Target, an actinomycete thioesterase domain-containing protein: MDSNAVADGGPEPTARWGRALPPHLVDRQLAVRMGIEIVSWDPDRMVGTMPVEGNQQPLGWLHGGANAVLAETLGSLAAGVHVASRGAVAGLELSCTHHRSVRRGVVTGVCTPLLLGDRVVTYQVSISDDRGRLTCTARLTCLVGKR

Starting design, a 72-residue minibinder: SDEIQYNKGLFLFKMSLDYNPEPKLYMAEKMRELFEVAKKYAKTDEQKKEVKEAEKSLKAYEKAAKEAAKKQ

The predicted pose of the binder on its target:
């Protein structure tokens, strides 16, 4: 079975990380290995998806840590774009509350800012299943430092 | 390091451009900021060539975004 055909997604030009990264770095990204796709690129509302397949915990549903990776990915991208040239961004704290297990399909994360301060930026990420039910709420705090 | 900053700026610029085909002034401003990071930290001839190509794309996007804003 060619399990990588779905995970690699084939060449979807507008949804692929590979067009923005040097080729030798693409397969080394945790987000790429987990099948995370960005579906809306807006620092005020970053949206991405992640499959359950390949990201399960031993009993067969989506690993809670996978939710954390999705949240960190969306929040770090949003923070990076928002801060841009004004300084460096470093993650400080990530918390997740897992509300509902997900056994199959795809989850969608929506990242919106909570506070866009000069030295601290915070984001909320709401993760939902295919039925639109909330499955995880996360908060990401990043420090903004001078270069 | 300079290379890390260059790669971050260029990556975020290219992702912003790729995912926002409908030009918007807000995104054009963010793209310019990200581009300036890449430009500031580009050191090798290859990196500088990438910056030149990126600037062409950015200028086209900025022009289109200004035109789109007039039609609102």

The site on the target comprised a helical patch around Arg16, Trp17, Arg19 and Ala20, a strand and loop running from Ile38 to Pro43, and a helix and loop from Leu77 to Ser85, with Arg147 at the edge. The binder's first helix and the loop after it lay against the first two regions, while its second helix ran past target Pro43, Val81, Ala84 and Ser85 toward Arg147. All structures described here were predicted, and the outcomes were computed from those models rather than measured.

Each mutant carried one replacement in the binder and was compared with the template, meaning the best design up to that point.

## Mutant 1, position 16

Changing serine 16 to phenylalanine was predicted to destabilize the complex severely. In the binder's first helix, Ser16 had hydrogen-bonded to target Trp41 and rested against it. The mutant could not be placed on the target with confidence, so its contacts were unknown. Loss of the hydroxyl and crowding by the ring were both plausible causes. The starting design remained the template.

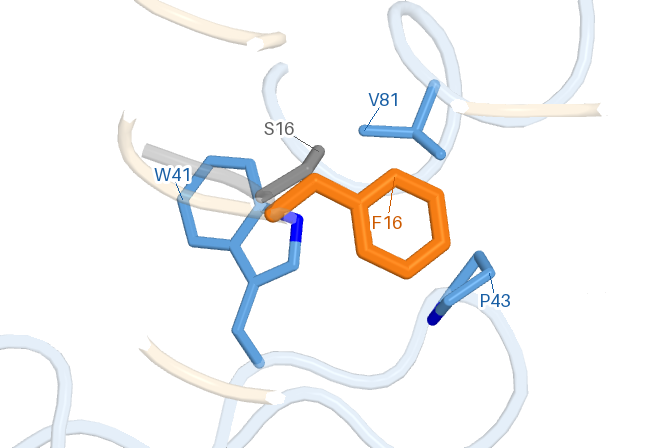
Serine 16 to phenylalanine near target Trp41, Pro43 and Val81, with the old side chain in gray, the new one in orange and target residues in blue. Only one of the repeated predictions is pictured each time, with dashes for its possible hydrogen bonds; the text follows the consensus of the predictions, so the two can differ.

## Mutant 2, position 11

With phenylalanine 11 changed to isoleucine, predicted binding was weaker. The ring, on the first helix, had lain against target Trp17, Ala20, Leu21 and Leu77, whereas isoleucine reached only Ala20 and Leu21. A shorter, branched side chain apparently could not span this hydrophobic patch, and Phe11 was retained.

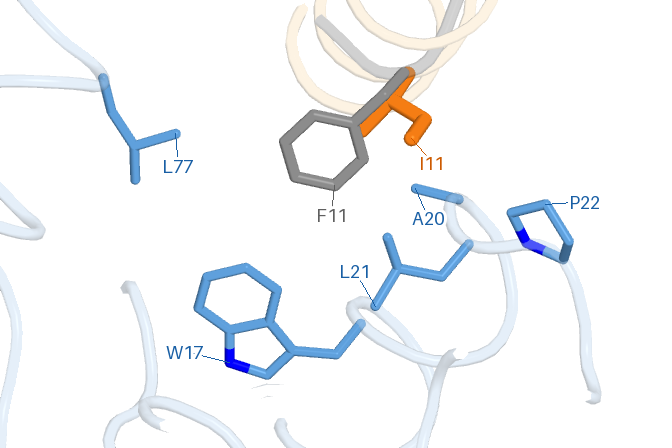
Phenylalanine 11 to isoleucine, with target Trp17, Ala20, Leu21 and Leu77.

## Mutant 3, position 18

The replacement of aspartate 18 by serine was expected to reduce affinity. Late in the first helix, Asp18 had formed a salt bridge with target Arg19; serine only grazed target Arg16. Removing a negative charge beside these arginines probably accounted for the loss, and the template was unchanged.

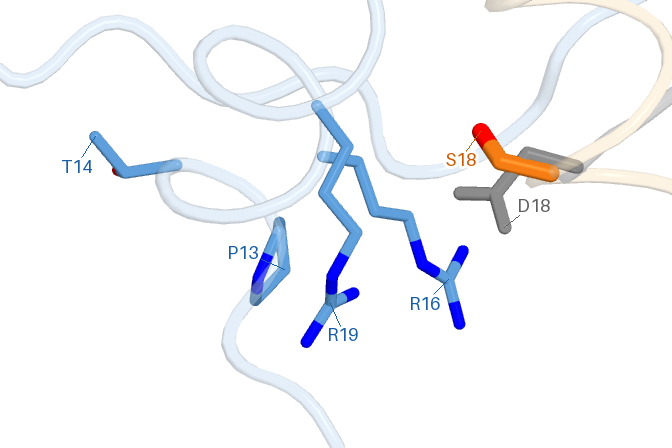
Aspartate 18 to serine, with target Arg16 and Arg19.

## Mutant 4, position 30

Changing lysine 30 to leucine left predicted binding about the same. From the second helix, Lys30 had touched target Val81 and hydrogen-bonded to the backbone of His82, but also lay near the positive charge of Arg86. Leucine leaned on target Pro43 instead, and binder Tyr26 gained a hydrogen bond to target Asp42. Gains and losses may have cancelled, and the replacement was not adopted.

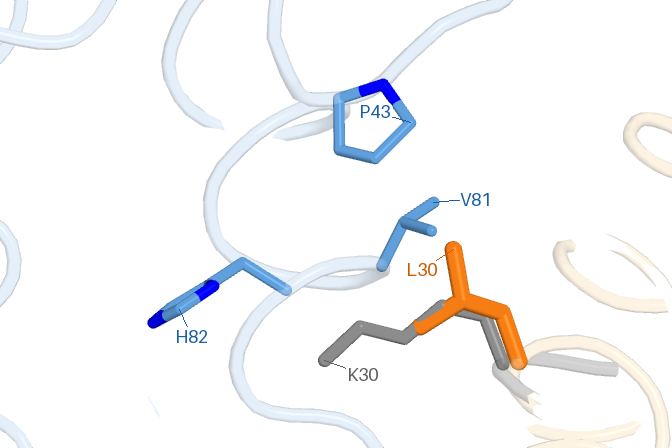
Lysine 30 to leucine, with target Pro43, Val81 and His82.

## Mutant 5, position 41

The modelled interface was little affected when tyrosine 41 was changed to isoleucine. This second-helix tyrosine had hydrogen-bonded to target Arg147, while isoleucine made no lasting contact. Binder Tyr26 again picked up a hydrogen bond to target Asp42. Either that compensated or the peripheral bond had contributed little. Tyr41 stayed.

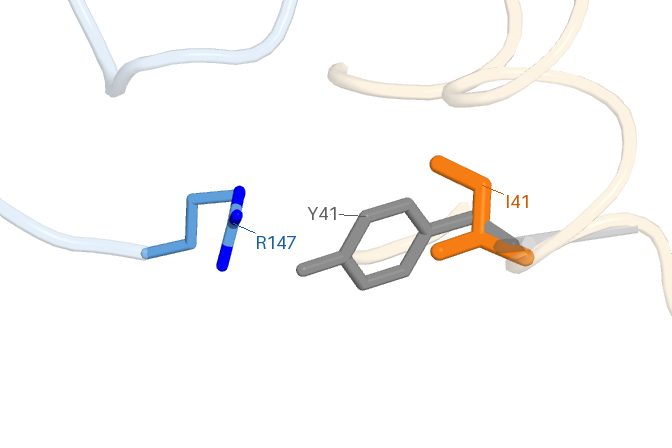
Tyrosine 41 to isoleucine, with target Arg147.

## Mutant 6, position 16

Substituting serine 16 to lysine was predicted to weaken binding greatly. As with phenylalanine, no reliable bound arrangement emerged. Lysine can donate hydrogen bonds, but a long, charged side chain was presumably a poor stand-in for a small hydroxyl held against target Trp41. The mutant was discarded.

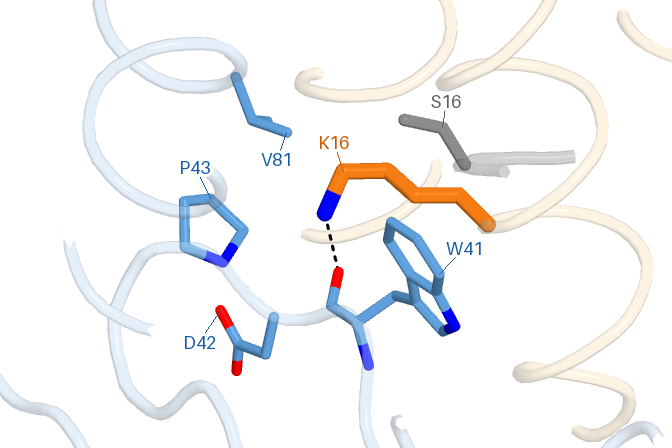
Serine 16 to lysine, with target Trp41, Asp42, Pro43 and Val81.

## Mutant 7, position 16

When serine 16 was changed to isoleucine, the modelled interface deteriorated. Isoleucine touched target Val81 and gave up both the hydrogen bond and the packing with Trp41. Other contacts shifted: binder Phe11 lost target Leu77 and gained Trp41, while binder Leu12 and Met27 reached target Val81 and Asp42, respectively. The added packing evidently did not make up for the losses, and serine was kept.

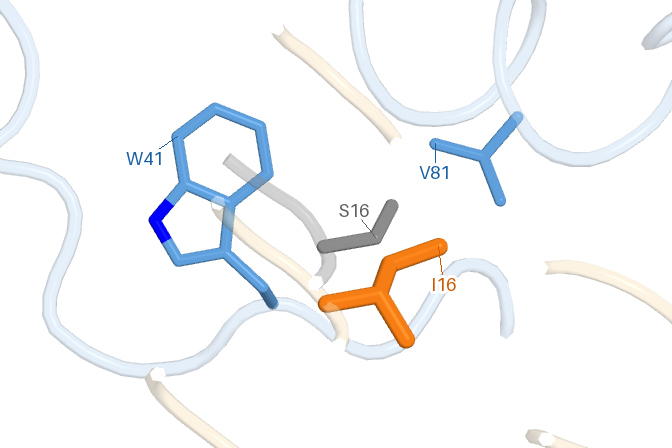
Serine 16 to isoleucine, with target Trp41 and Val81.

## Mutant 8, position 15

Changing methionine 15 to phenylalanine was expected to reduce affinity sharply. On the first helix, Met15 had nestled among target Trp17, Ala20 and Trp41. The mutant gave no trustworthy model of the complex. A flexible chain may have fitted between the tryptophans in a way that a rigid ring could not. The template kept Met15.

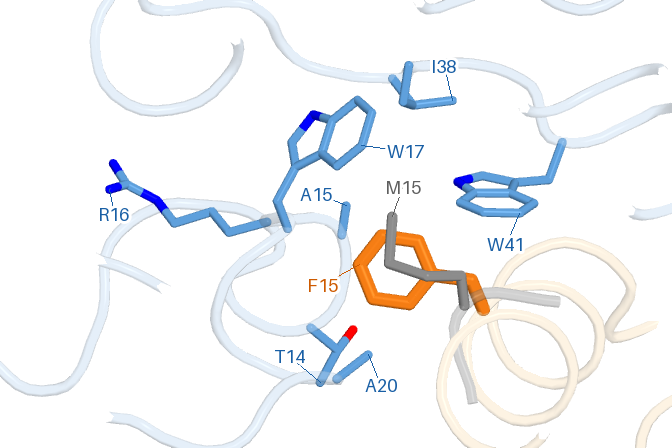
Methionine 15 to phenylalanine, with target Trp17, Ala20, Ile38 and Trp41.

## Mutant 9, position 30

Predicted binding was far weaker after lysine 30 was changed to tryptophan, and the binder's position became uncertain. Leucine had been tolerated here without the lysine's hydrogen bond to the target His82 backbone, so losing that bond was unlikely to be the whole cause. More probably, the indole was too bulky for the space beside target Val81 and His82. It was not carried forward.

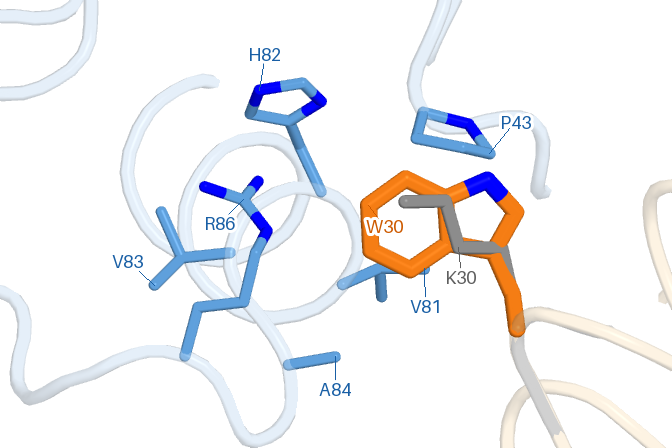
Lysine 30 to tryptophan, laid onto the template's pose, with target Pro43, Val81, His82 and Arg86.

## Mutant 10, position 16

The replacement of serine 16 by tryptophan was predicted to destabilize the complex. Tryptophan still lay against target Trp41, but without the hydrogen bond. Binder Lys30 lost its packing with target Val81, and binder Lys8 gained a hydrogen bond to the target Gly87 backbone. Because tryptophan cost less than the smaller phenylalanine, size alone did not explain this position. The replacements so far all enlarged the side chain and removed the hydroxyl, and Ser16 was retained.

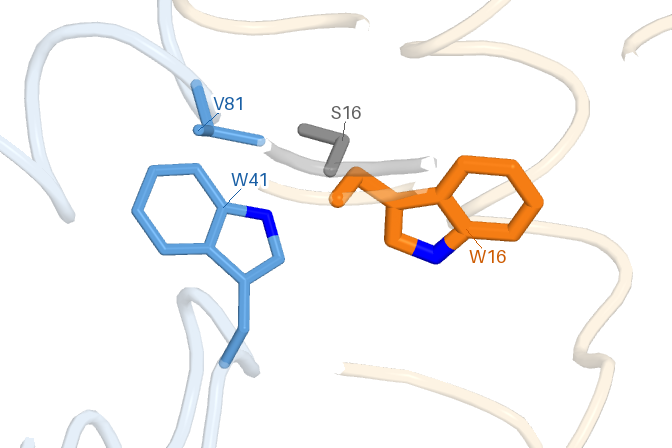
Serine 16 to tryptophan, with target Trp41 and Val81.

## Mutant 11, position 11

Changing phenylalanine 11 to aspartate was predicted to weaken binding. Aspartate abandoned the patch formed by target Trp17, Ala20, Leu21 and Leu77 and only brushed His24 and Leu25. Binder Lys14 also lost contact with target Ala20. A short, charged group was probably ill suited to this nonpolar surface, and the template stood.

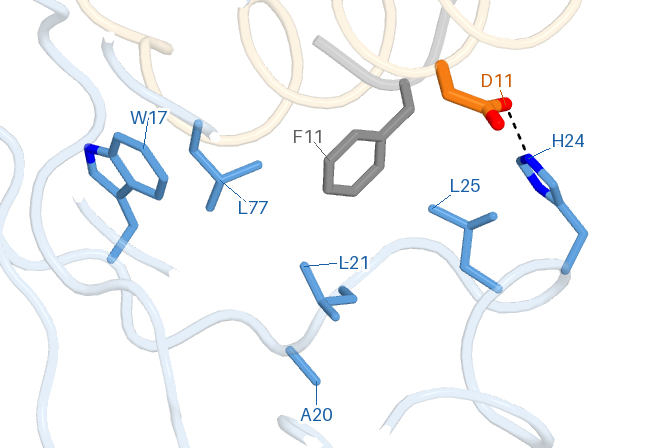
Phenylalanine 11 to aspartate, with target Trp17, Ala20, Leu21, His24, Leu25 and Leu77.

## Mutant 12, position 33

Shortening glutamate 33 to aspartate was expected to leave affinity essentially unchanged. Both residues rested on target Ala84 from the second helix. With charge and contact preserved, the missing methylene seemed to matter little. Glu33 remained in the template.

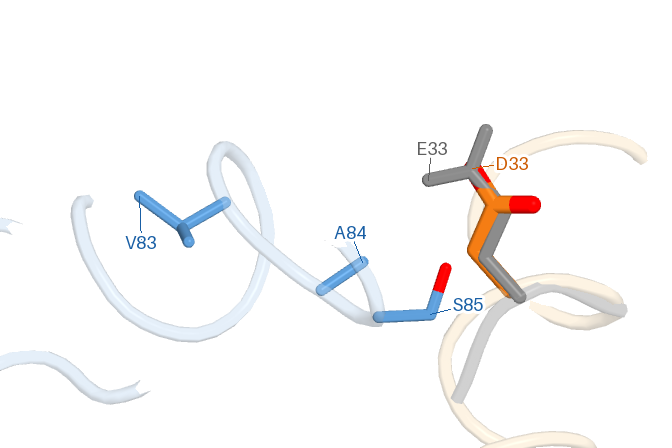
Glutamate 33 to aspartate, with target Val83, Ala84 and Ser85.

## Mutant 13, position 40

Changing lysine 40 to glutamine was expected to enhance affinity. On the second helix, Lys40 had placed a positive charge close to target Arg147. Glutamine made no persistent contact of its own, but binder Val37 now packed against Arg147. Relief of charge repulsion probably allowed the arginine to settle against the helix. This mutant became the template.

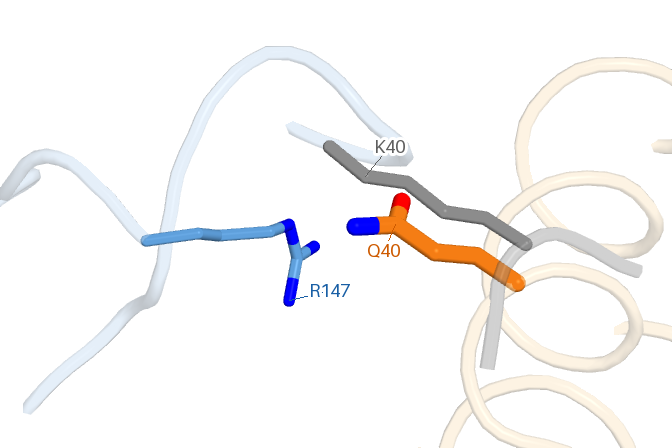
Lysine 40 to glutamine, with target Arg147.

## Mutant 14, position 37

With valine 37 changed to lysine, the modelled interface deteriorated. The second-helix valine had been in contact with target Ser85 and Arg147. Lysine traded these contacts for hydrogen bonds to the backbone of target Ala84 and Gly87, and binder Gln5 lost a hydrogen bond to Arg147. Returning a positive charge to this area may have outweighed the new bonds. The Gln40 template was retained.

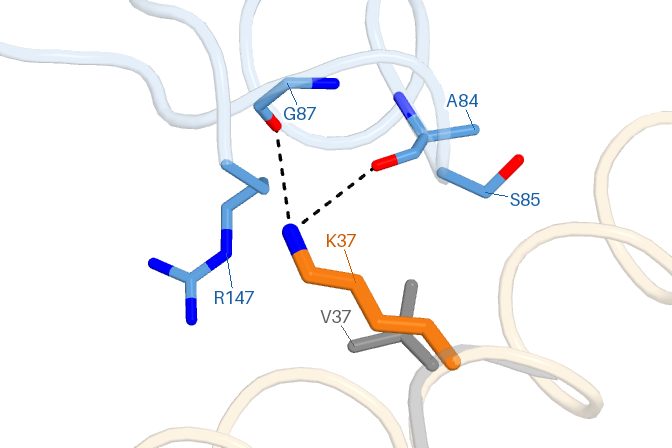
Valine 37 to lysine, with target Ala84, Ser85, Gly87 and Arg147.

## Mutant 15, position 21

The replacement of proline 21 by lysine was predicted to stabilize the complex. Neither residue, in the loop between the binder's helices, made sustained contact with the target. Binder Glu33, however, gained packing with target Ser85 and hydrogen bonds to its side chain and backbone. Removing the rigid proline may have let the second helix adjust, although the contacts did not establish a mechanism. The new template carried both Lys21 and Gln40.

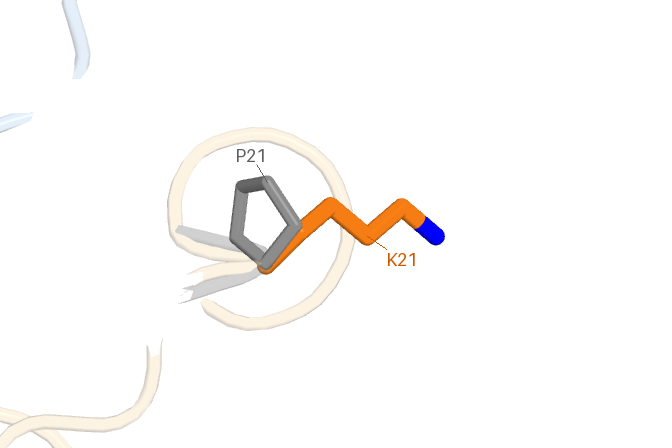
Proline 21 to lysine, with no target residue near enough to be drawn.

## Mutant 16, position 11

Predicted binding was weaker when phenylalanine 11 was changed to tyrosine. Tyrosine kept target Trp17, Ala20 and Leu21, exchanged Leu77 for Trp41, and hydrogen-bonded to the Trp17 backbone. Binder Met15 and Tyr19 also gained packing with Trp17, and the binder Asp18 backbone bonded to target Arg16. However, binder Glu33 lost its packing and hydrogen bonds with target Ser85. Accommodating the hydroxyl may have shifted the binder at the second helix's expense. Like isoleucine and aspartate, tyrosine missed Leu77, and Phe11 was kept.

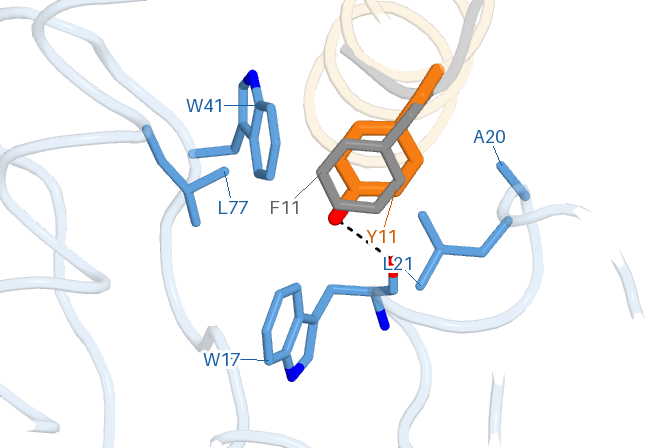
Phenylalanine 11 to tyrosine, with target Trp17, Ala20, Leu21, Trp41 and Leu77.

## Mutant 17, position 18

Lengthening aspartate 18 to glutamate made no appreciable difference to predicted binding. In this template, Asp18 formed salt bridges with target Arg16 and Arg19. Glutamate preserved them and added packing against Arg16. Together with the serine mutant, this suggested that charge mattered more than length. Asp18 stayed.

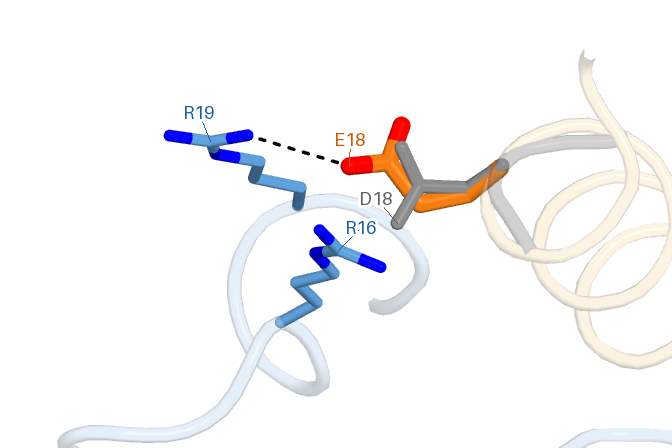
Aspartate 18 to glutamate, with target Arg16 and Arg19.

## Mutant 18, position 4

Changing isoleucine 4 to methionine was predicted to leave the complex about as stable as before. Near the start of the first helix, neither side chain engaged the target consistently, which probably explained the lack of effect. The template was unchanged.

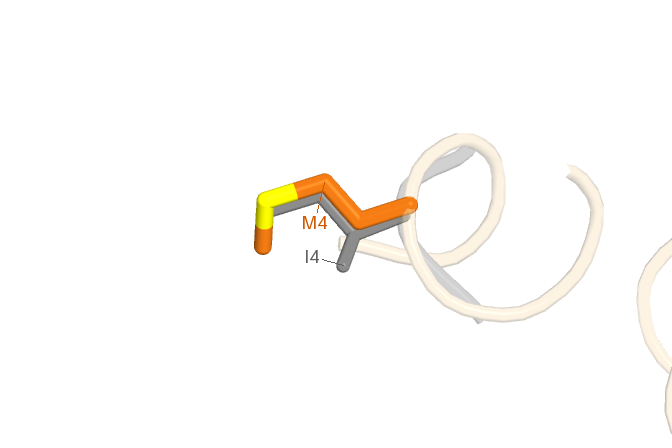
Isoleucine 4 to methionine, with no target residue within drawing range.

## Final design and preferences of the site

The best design was mutant 15, which combined lysine 40 to glutamine with proline 21 to lysine. Its interface was modelled with confidence, and its predicted binding was far stronger than that of the starting design.

Final sequence: SDEIQYNKGLFLFKMSLDYNKEPKLYMAEKMRELFEVAKQYAKTDEQKKEVKEAEKSLKAYEKAAKEAAKKQ

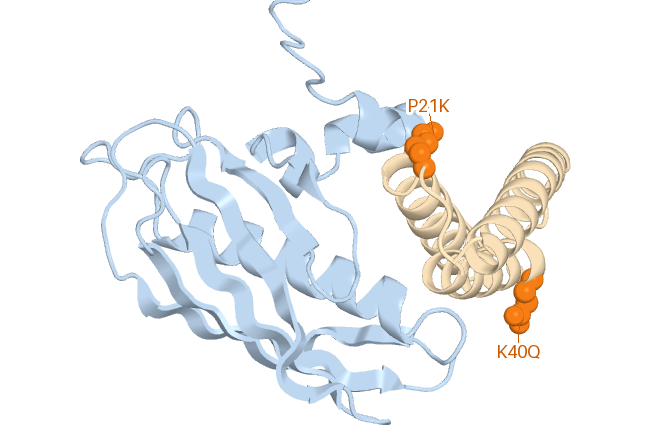
The whole final complex, with the target in pale blue, the binder in pale orange and the replaced side chains, Lys21 and Gln40, as orange spheres.

The predictions favored a closely fitted first helix: phenylalanine at binder position 11 reaching across target Trp17, Ala20, Leu21 and Leu77, flexible methionine at 15 beside Ala20 and Trp41, and small serine at 16 hydrogen-bonded to Trp41. Position 18 called for an acidic residue of either length facing target Arg16 and Arg19. Binder Leu12, Tyr19 and Asn20 also contacted target Trp41, but were not varied.

Along the second helix, the models accepted lysine or leucine at 30, either acidic residue at 33, and tyrosine or isoleucine at 41. Near target Arg147 they preferred uncharged residues, with valine at 37 and glutamine at 40. In the connecting loop, lysine was favored over proline at 21, apparently through an indirect effect.

The changes to avoid, according to these predictions, were larger side chains at 16, bulky aromatic rings at 15 or 30, shorter or more polar residues at 11, loss of the negative charge at 18, and positive charge near target Arg147.